The starting design was a 66-residue helical minibinder, modelled against a putative acyltransferase from Deinococcus.

Target sequence: MLPVPTLPTDPRAQHLMNEQQRELRRLYNDEDSRTEPFDPQTLSGEGSLLLTIEEDGQLLACGALKKLDEESAEIKRMYTVPAARGRGMGRRILSALIEAGRQAGYARLVLETGNQQPEAVHLYEQAGFRRIPNYGYYQDMEDSLCYELRLR

Starting binder: MILFKNPKLYFKIFVSIAKLVVEEKIEDGEIDEDDFEEEFEKGLERMKKRFKNNPEIFEKILKKIQ

The two are predicted to dock like this:
Amino acid sequence: MLPVPTLPTDPRAQHLMNEQQRELRRLYNDEDSRTEPFDPQTLSGEGSLLLTIEEDGQLLACGALKKLDEESAEIKRMYTVPAARGRGMGRRILSALIEAGRQAGYARLVLETGNQQPEAVHLYEQAGFRRIPNYGYYQDMEDSLCYELRLR
Amino acid sequence: MILFKNPKLYFKIFVSIAKLVVEEKIEDGEIDEDDFEEEFEKGLERMKKRFKNNPEIFEKILKKIQ
Repeated sequence: MLPVPTLPTDPRAQHLMNEQQRELRRLYNDEDSRTEPFDPQTLSGEGSLLLTIEEDGQLLACGALKKLDEESAEIKRMYTVPAARGRGMGRRILSALIEAGRQAGYARLVLETGNQQPEAVHLYEQAGFRRIPNYGYYQDMEDSLCYELRLR
Repeated sequence: MILFKNPKLYFKIFVSIAKLVVEEKIEDGEIDEDDFEEEFEKGLERMKKRFKNNPEIFEKILKKIQ
């Protein structure tokens, strides 16, 4: 299980992130942009990185690091296909993204996850993320939980 | 390609990830400490294969780090 850098335009990566979007829609019943296909441009900026784990030609898990400013980046698009869950792929992806953030020189990483995703919450807390007040787009979203990891 | 706009940083990140994964496998007992170098080289080769359609870009990154 090796997280490997992946182009956001890779059709297999796009399929995987569209699967994530369908699952999120079922969990939260959201009506906004959750029905739209994944747009690779959201991860094409400077300082962005997409990682995937592949087995037998199929992408099974992903996660991304997206630069917010010179001091901080956001972890986004964390997803593991249902059939591959429970094998530690999320931990491998998260560890790799944290290491990427350190190498890139960020002082902190932030993320949002939903209150109906307890396995994701456990994963982030085990990695040392701590709860912070909701930020940015999430400020008015009651079902969002925002977290921070200080790298320095 | 956006990924290669800072090739030195991205190569440093790739190497660090490949090392981290081998260290985690050793810690988890999946491989022996003596297999570190072989497993690390395998990881780098898998990353290289992902950019097969642009091998000259990947090699330029490797050259700049040396």

The binder's first helix lay along a target helix, with I13, I17 and L20 against target A100, A96 and S95. Nearby, binder E24, D28 and E30 formed salt bridges with target R92, and D28 also reached R91. The second helix used R46, M47, R50 and F51 to cover the target's N-terminal loop around L2, V4 and P5.

All structures and outcomes here are predictions, with no binding measurements behind them. Every substitution was in the binder, and each mutant was built from and compared with the baseline, meaning the best design up to that point.

## Mutant 1: M1A and M47L

M1A with M47L was predicted to be harmless, leaving the baseline unchanged. In helix 2, leucine kept methionine's contact with target L2 but no longer reached V4 or P5. At the binder's N-terminus, A1 traded target L7 for A104, Y106 and a backbone hydrogen bond to E70, so gains may have offset losses.

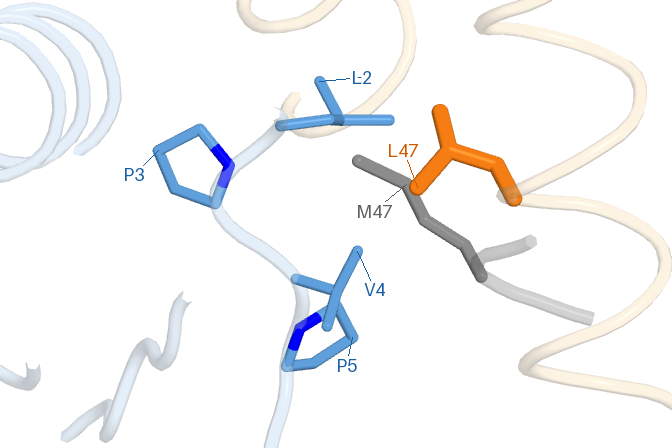
M47L beside target L2, V4 and P5, with the old side chain gray, the new one orange and target residues blue. These views use one predicted model apiece and draw its polar contacts as dashes; a bond that most other predictions lack is treated as absent in the text.

## Mutant 2: I17L and L20E

Predicted affinity decreased sharply with I17L and L20E, and the pair was discarded. In helix 1, I17 had rested against target L51 and A96, and L20 against S95. The mutant could not be placed reliably, so its contacts are unknown. A glutamate near target E99 might be repelled, and leucine branches differently from isoleucine, but neither effect was isolated.

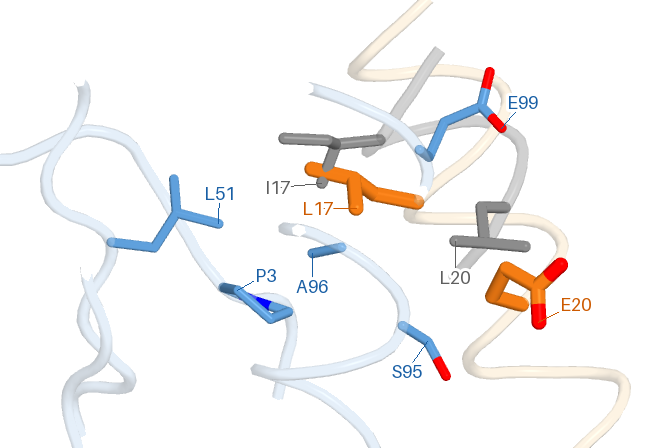
I17L and L20E with target L51, S95, A96 and E99.

## Mutant 3: R50H and K60H

R50H with K60H was predicted to be helpful and became the baseline. In helix 2, R50 had hydrogen-bonded to target T6 and T52 and paired with E54, but sat near the like-charged R12. H50 instead lay against target V4 and P5 and hydrogen-bonded to the P5 backbone.

In helix 3, H60 met target L7 where lysine had made no lasting contact, while binder E56 and I57 also joined the interface. Less repulsion and fuller coverage of the target loop could both have contributed.

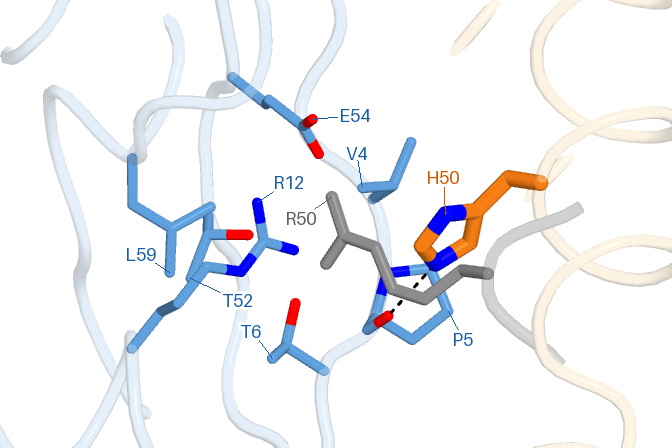
R50H with target V4, P5, T6, R12 and E54.

## Mutant 4: E30R and I57L

Predicted affinity held steady with E30R and I57L, which were not kept. The charge reversal removed the binder loop's salt bridge to target R92, while L57 in helix 3 added target L7 to its P5 contact. Either that bridge mattered little or the extra nonpolar contact compensated.

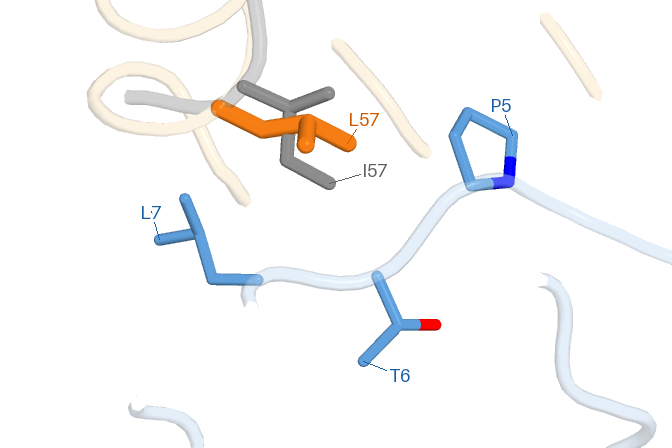
I57L beside target P5, T6 and L7.

## Mutant 5: I2K and I61L

With I2K and I61L, predicted affinity increased, and both were carried forward. Neither isoleucine had been in consistent contact with the target in the baseline. K2, in the N-terminal loop, now grazed target E70 and A104, and L61 in helix 3 brushed target P5, S48 and L49. Such faint contacts do not clearly explain the gain.

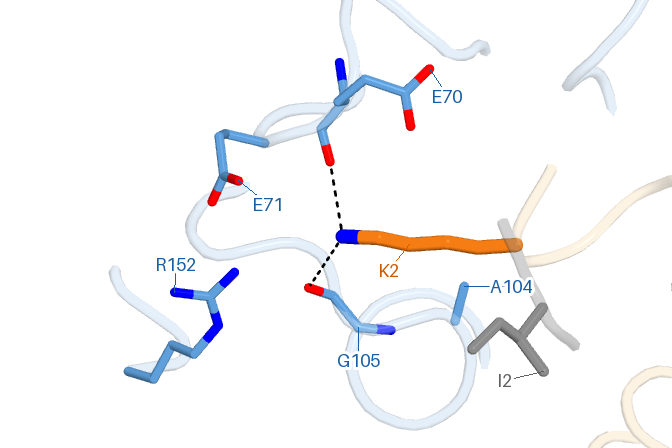
I2K near target E70, E71 and A104.

## Mutant 6: E24V and E30N

E24V with E30N was predicted to be very harmful and was dropped. Both glutamates had formed salt bridges with target R92, and E24, in helix 1, had also hydrogen-bonded to S95. V24 merely leaned on target R91, and N30 hardly reached R92. Since mutant 4 had tolerated losing E30, removing both acids together may have been the problem, or valine may have suited the helix poorly.

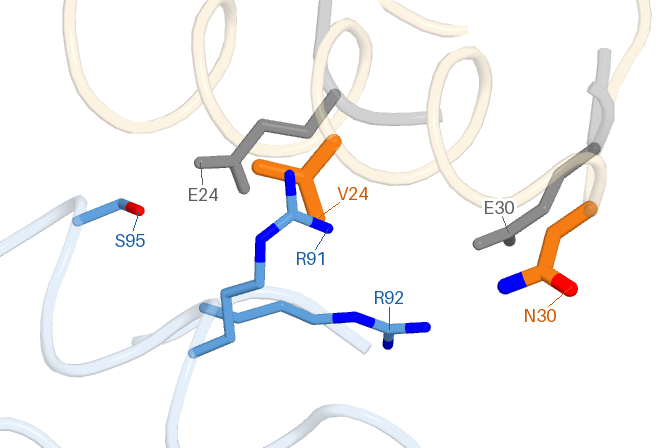
E24V and E30N facing target R91, R92 and S95.

## Mutant 7: K2E and A18V

K2E and A18V made no appreciable difference to predicted affinity, so the baseline stayed. E2 skimmed target E46 instead of E70 and A104, while V18 in helix 1 firmed up alanine's marginal contact with target L2. Tolerance of the charge reversal suggested that binder position 2 did not need a positive charge.

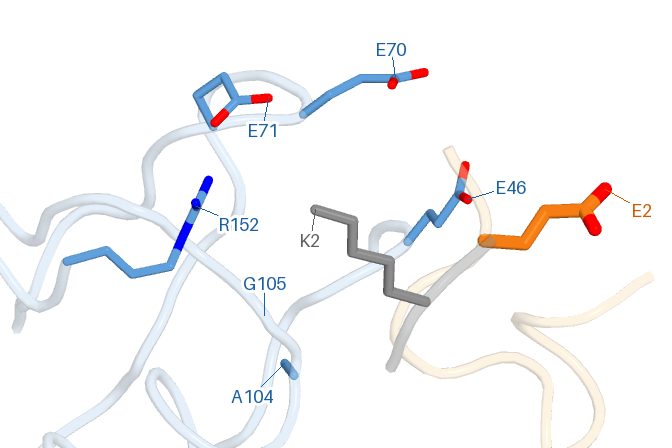
K2E with target E46, E70 and A104.

## Mutant 8: L3S and I13A

Predicted affinity decreased with L3S and I13A, and neither was retained. In the binder's N-terminal loop, S3 replaced leucine's side-chain contact with target A104 by a hydrogen bond between backbones. In helix 1, A13 still met target Q103 but lost A100. Target alanines offer small nonpolar surfaces, which these shorter side chains probably covered less well.

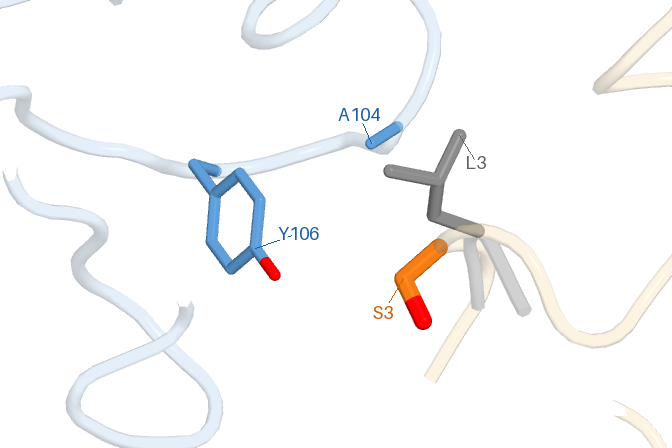
L3S next to target A104 and Y106.

## Mutant 9: S16H and E24D

The helix 1 pair S16H and E24D was predicted to be harmful and was set aside. H16 stayed against target E99 but lost serine's hydrogen bond to Q103. D24 bridged to target R91 and R92 but lost the bond to S95, and binder L20 and V21 slipped off target S95 and R92. Keeping the charge was not enough, perhaps because the new shapes disturbed how the helix sat.

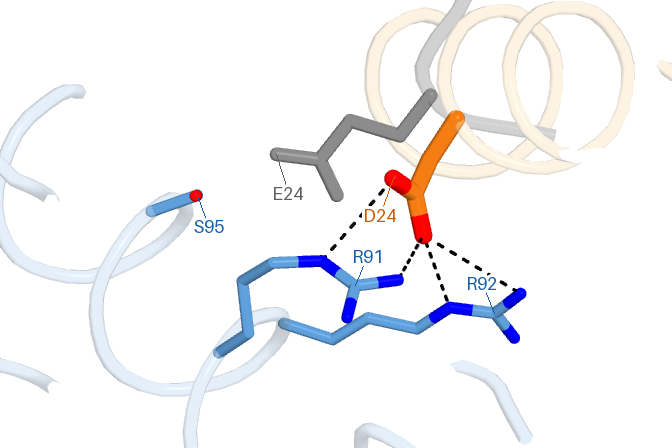
E24D with target R91, R92 and S95.

## Mutant 10: I17V and R46W

Combining I17V with R46W decreased predicted affinity, so the baseline stood. Valine, one carbon smaller than isoleucine, kept target A96 but lost P3, and binder F14 came away from target L49. W46 in helix 2 contacted target L2, just as arginine had. Looser packing under helix 1 was a plausible cause, although the bulky tryptophan could not be excluded.

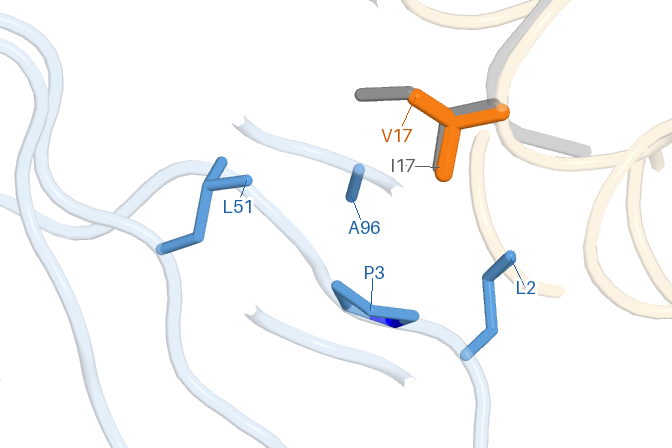
I17V among target L2, P3, L51 and A96.

## Mutant 11: I13V and A18R

I13V with A18R was predicted to be severely harmful and went no further. I13 had covered target A100 and Q103, and A18 had just reached target L2. No trustworthy binding arrangement emerged for the mutant. A long, charged arginine may not have fitted where valine had been tolerated, and shortening I13 may also have cost nonpolar contact.

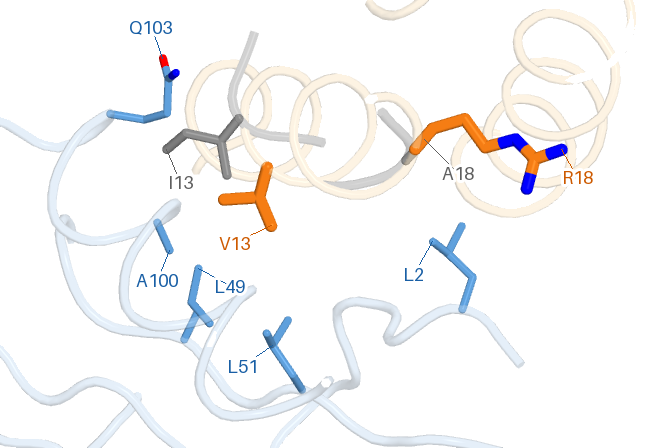
I13V and A18R with target L2, A100 and Q103.

## Mutant 12: S16G and E24L

S16G and E24L together were predicted to be harmless, and were not adopted. G16 lost the hydrogen bond to target Q103 and only brushed E99. L24 gave up the salt bridge to target R92 and the bond to S95, but still lay against R92, presumably along its hydrocarbon stem.

With binder D28 and E30 still present, those polar interactions appeared dispensable. The lost hydrogen bonds alone were therefore unlikely to explain mutant 9.

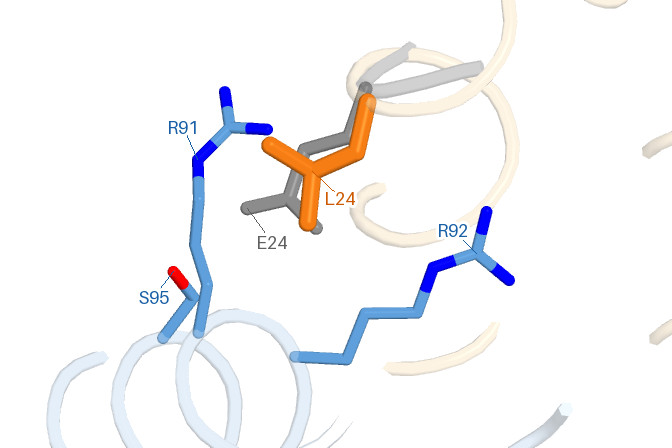
E24L beside target R91, R92 and S95.

## Mutant 13: F14L and A18V

Predicted affinity was essentially unchanged by F14L and A18V, and the baseline remained. In helix 1, L14 kept phenylalanine's contact with target P5 but lost L49, while V18 again settled against target L2. An aromatic ring at position 14 seemed optional, at least alongside this valine.

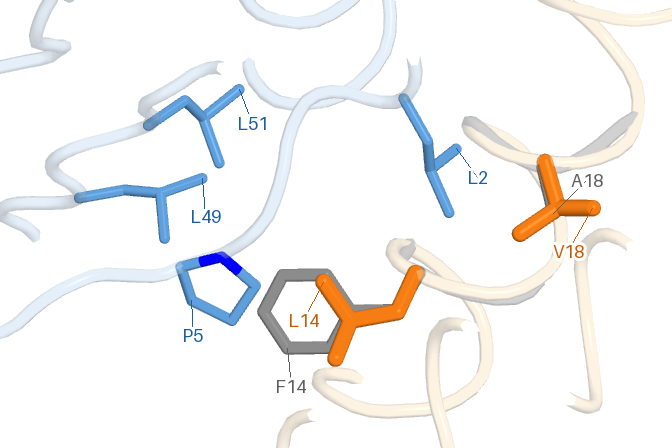
F14L and A18V with target L2, P5 and L49.

## Mutant 14: K25H and M47Y

A large decrease in predicted affinity followed K25H and M47Y, which were rejected. H25 in helix 1 hydrogen-bonded to target R92, which lysine had only grazed, but Y47 lost methionine's hold on target L2 and V4. The binder shifted, losing its contacts with target A104 and L49 and its hydrogen bond to S95. Tyrosine may have been too bulky for a site that had accepted leucine.

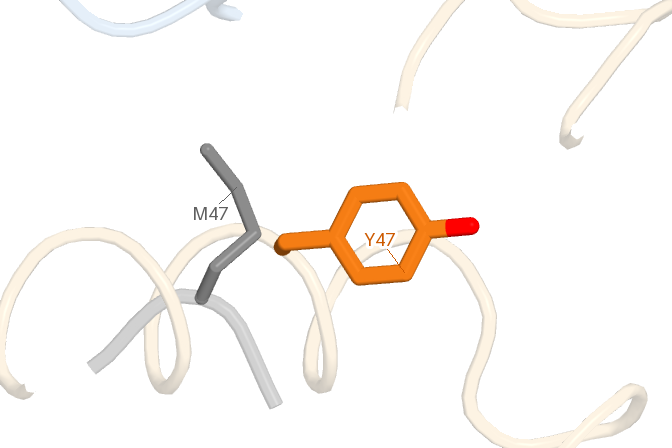
M47Y with the old binder laid onto the new pose, where no target residue is close enough to be drawn.

## Mutant 15: F4Y and F14K

F4Y with F14K was predicted to be strongly harmful and was not kept. In the binder's N-terminal loop, F4 had sat against target E46 and G47, whereas Y4 only skimmed S48 and L49. K14 kept target P5 but lost L49. Leucine had lost that same contact harmlessly, so placing a charge on this nonpolar patch, or displacing the loop, seemed a likelier cause.

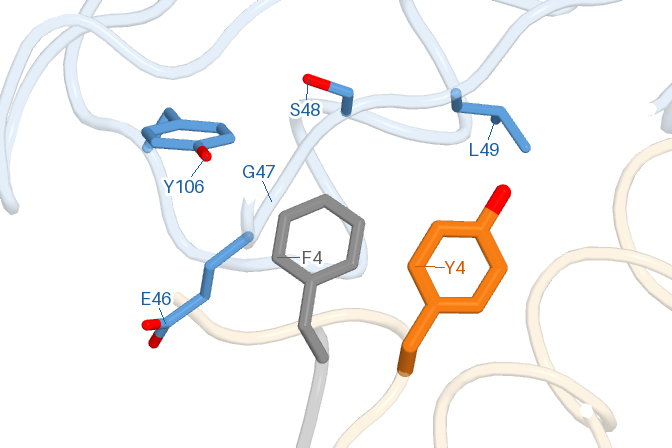
F4Y near target E46, G47, S48 and L49.

## Mutant 16: K2I and H50R

Restoring two starting residues, K2I and H50R, decreased predicted affinity, so K2 and H50 stayed. I2 lost lysine's faint target contacts. R50 hydrogen-bonded to target T6 and the P5 backbone, but lost histidine's close fit against P5 and again approached R12. This was consistent with repulsion at position 50, without separating it from the effect of position 2.

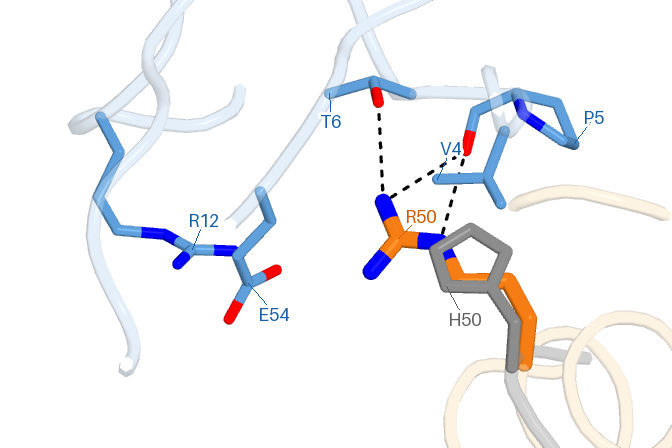
H50R with target V4, P5, T6 and R12.

## Mutant 17: M1H and K63G

M1H with K63G was predicted to be helpful, giving a new baseline. H1 lightly touched target K67 and Y106, where methionine had grazed K67 and E70. In the binder's C-terminal loop, G63 gave up lysine's hydrogen bond to the target S44 backbone. These contacts do not account for the improvement, though glycine might have let the tail settle more easily.

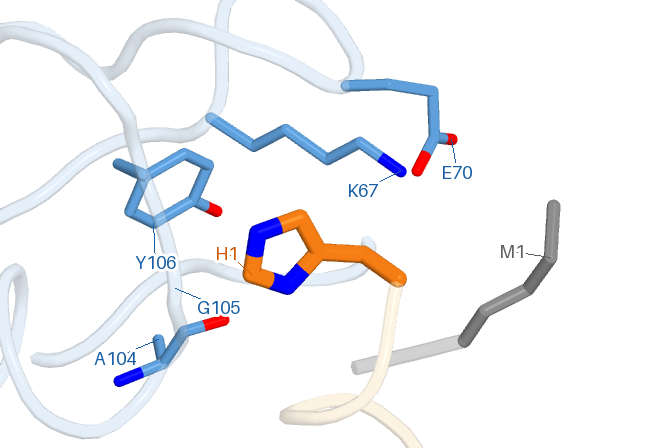
M1H near target K67, E70 and Y106.

## Mutant 18: L20V and K25M

L20V and K25M left predicted affinity about where it was and were not taken up. In helix 1, V20 kept the contact with target S95 and added E99, while M25, like lysine, only grazed target R92. Position 20 thus appeared to accept a smaller nonpolar side chain.

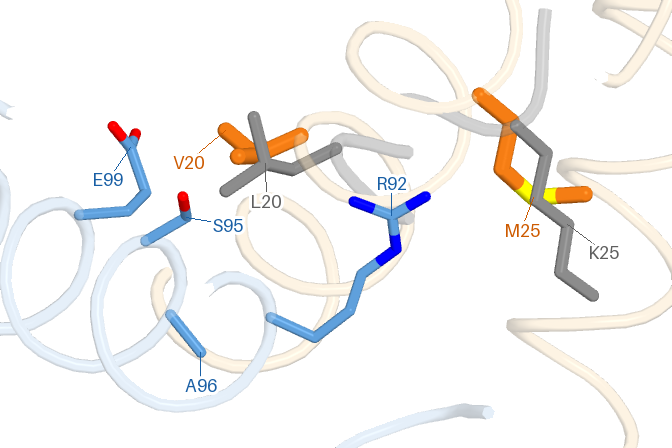
L20V and K25M with target R92, S95 and E99.

## The resulting design

Mutant 17 was the best overall, carrying M1H, I2K, R50H, K60H, I61L and K63G. Its interface was modelled with confidence, and its predicted affinity was far above that of the start.

Final binder: HKLFKNPKLYFKIFVSIAKLVVEEKIEDGEIDEDDFEEEFEKGLERMKKHFKNNPEIFEHLLGKIQ

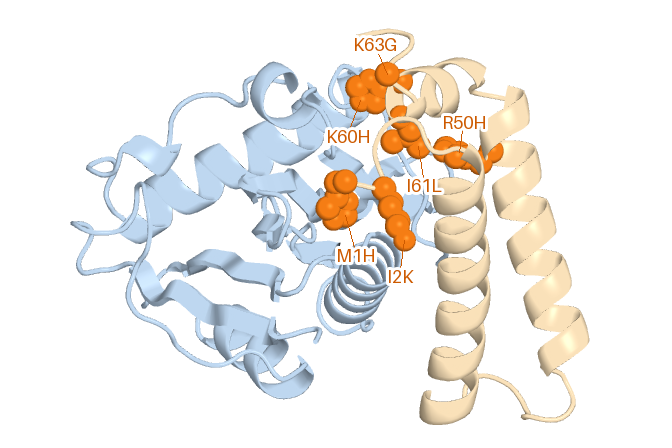
The whole final complex, with the target pale blue, the binder pale orange and side chains that differ from the start as orange spheres.

Substitutions came in pairs, so preferences at single positions remain inferences. The predictions favored a nonpolar face on helix 1: isoleucine at binder positions 13 and 17 over target A100 and A96, phenylalanine or leucine at 14 against target P5, alanine or valine at 18, and leucine or valine at 20. They also favored keeping binder L3 and F4 against target A104 and E46.

Along the target's N-terminal loop, they favored methionine or leucine at binder position 47, histidines at 50 and 60, and isoleucine or leucine at 57. Opposite target R91 and R92, they favored an acidic cluster of binder E24, D28 and E30. Either glutamate could be replaced in some mutant, and D28 was never varied.

The changes to avoid, judging by the pairs predicted to be harmful, were shrinking binder positions 3, 13 or 17, putting charge at 14, 18 or 20, placing tyrosine at 4 or 47, removing both glutamates together, and returning arginine to position 50 beside target R12.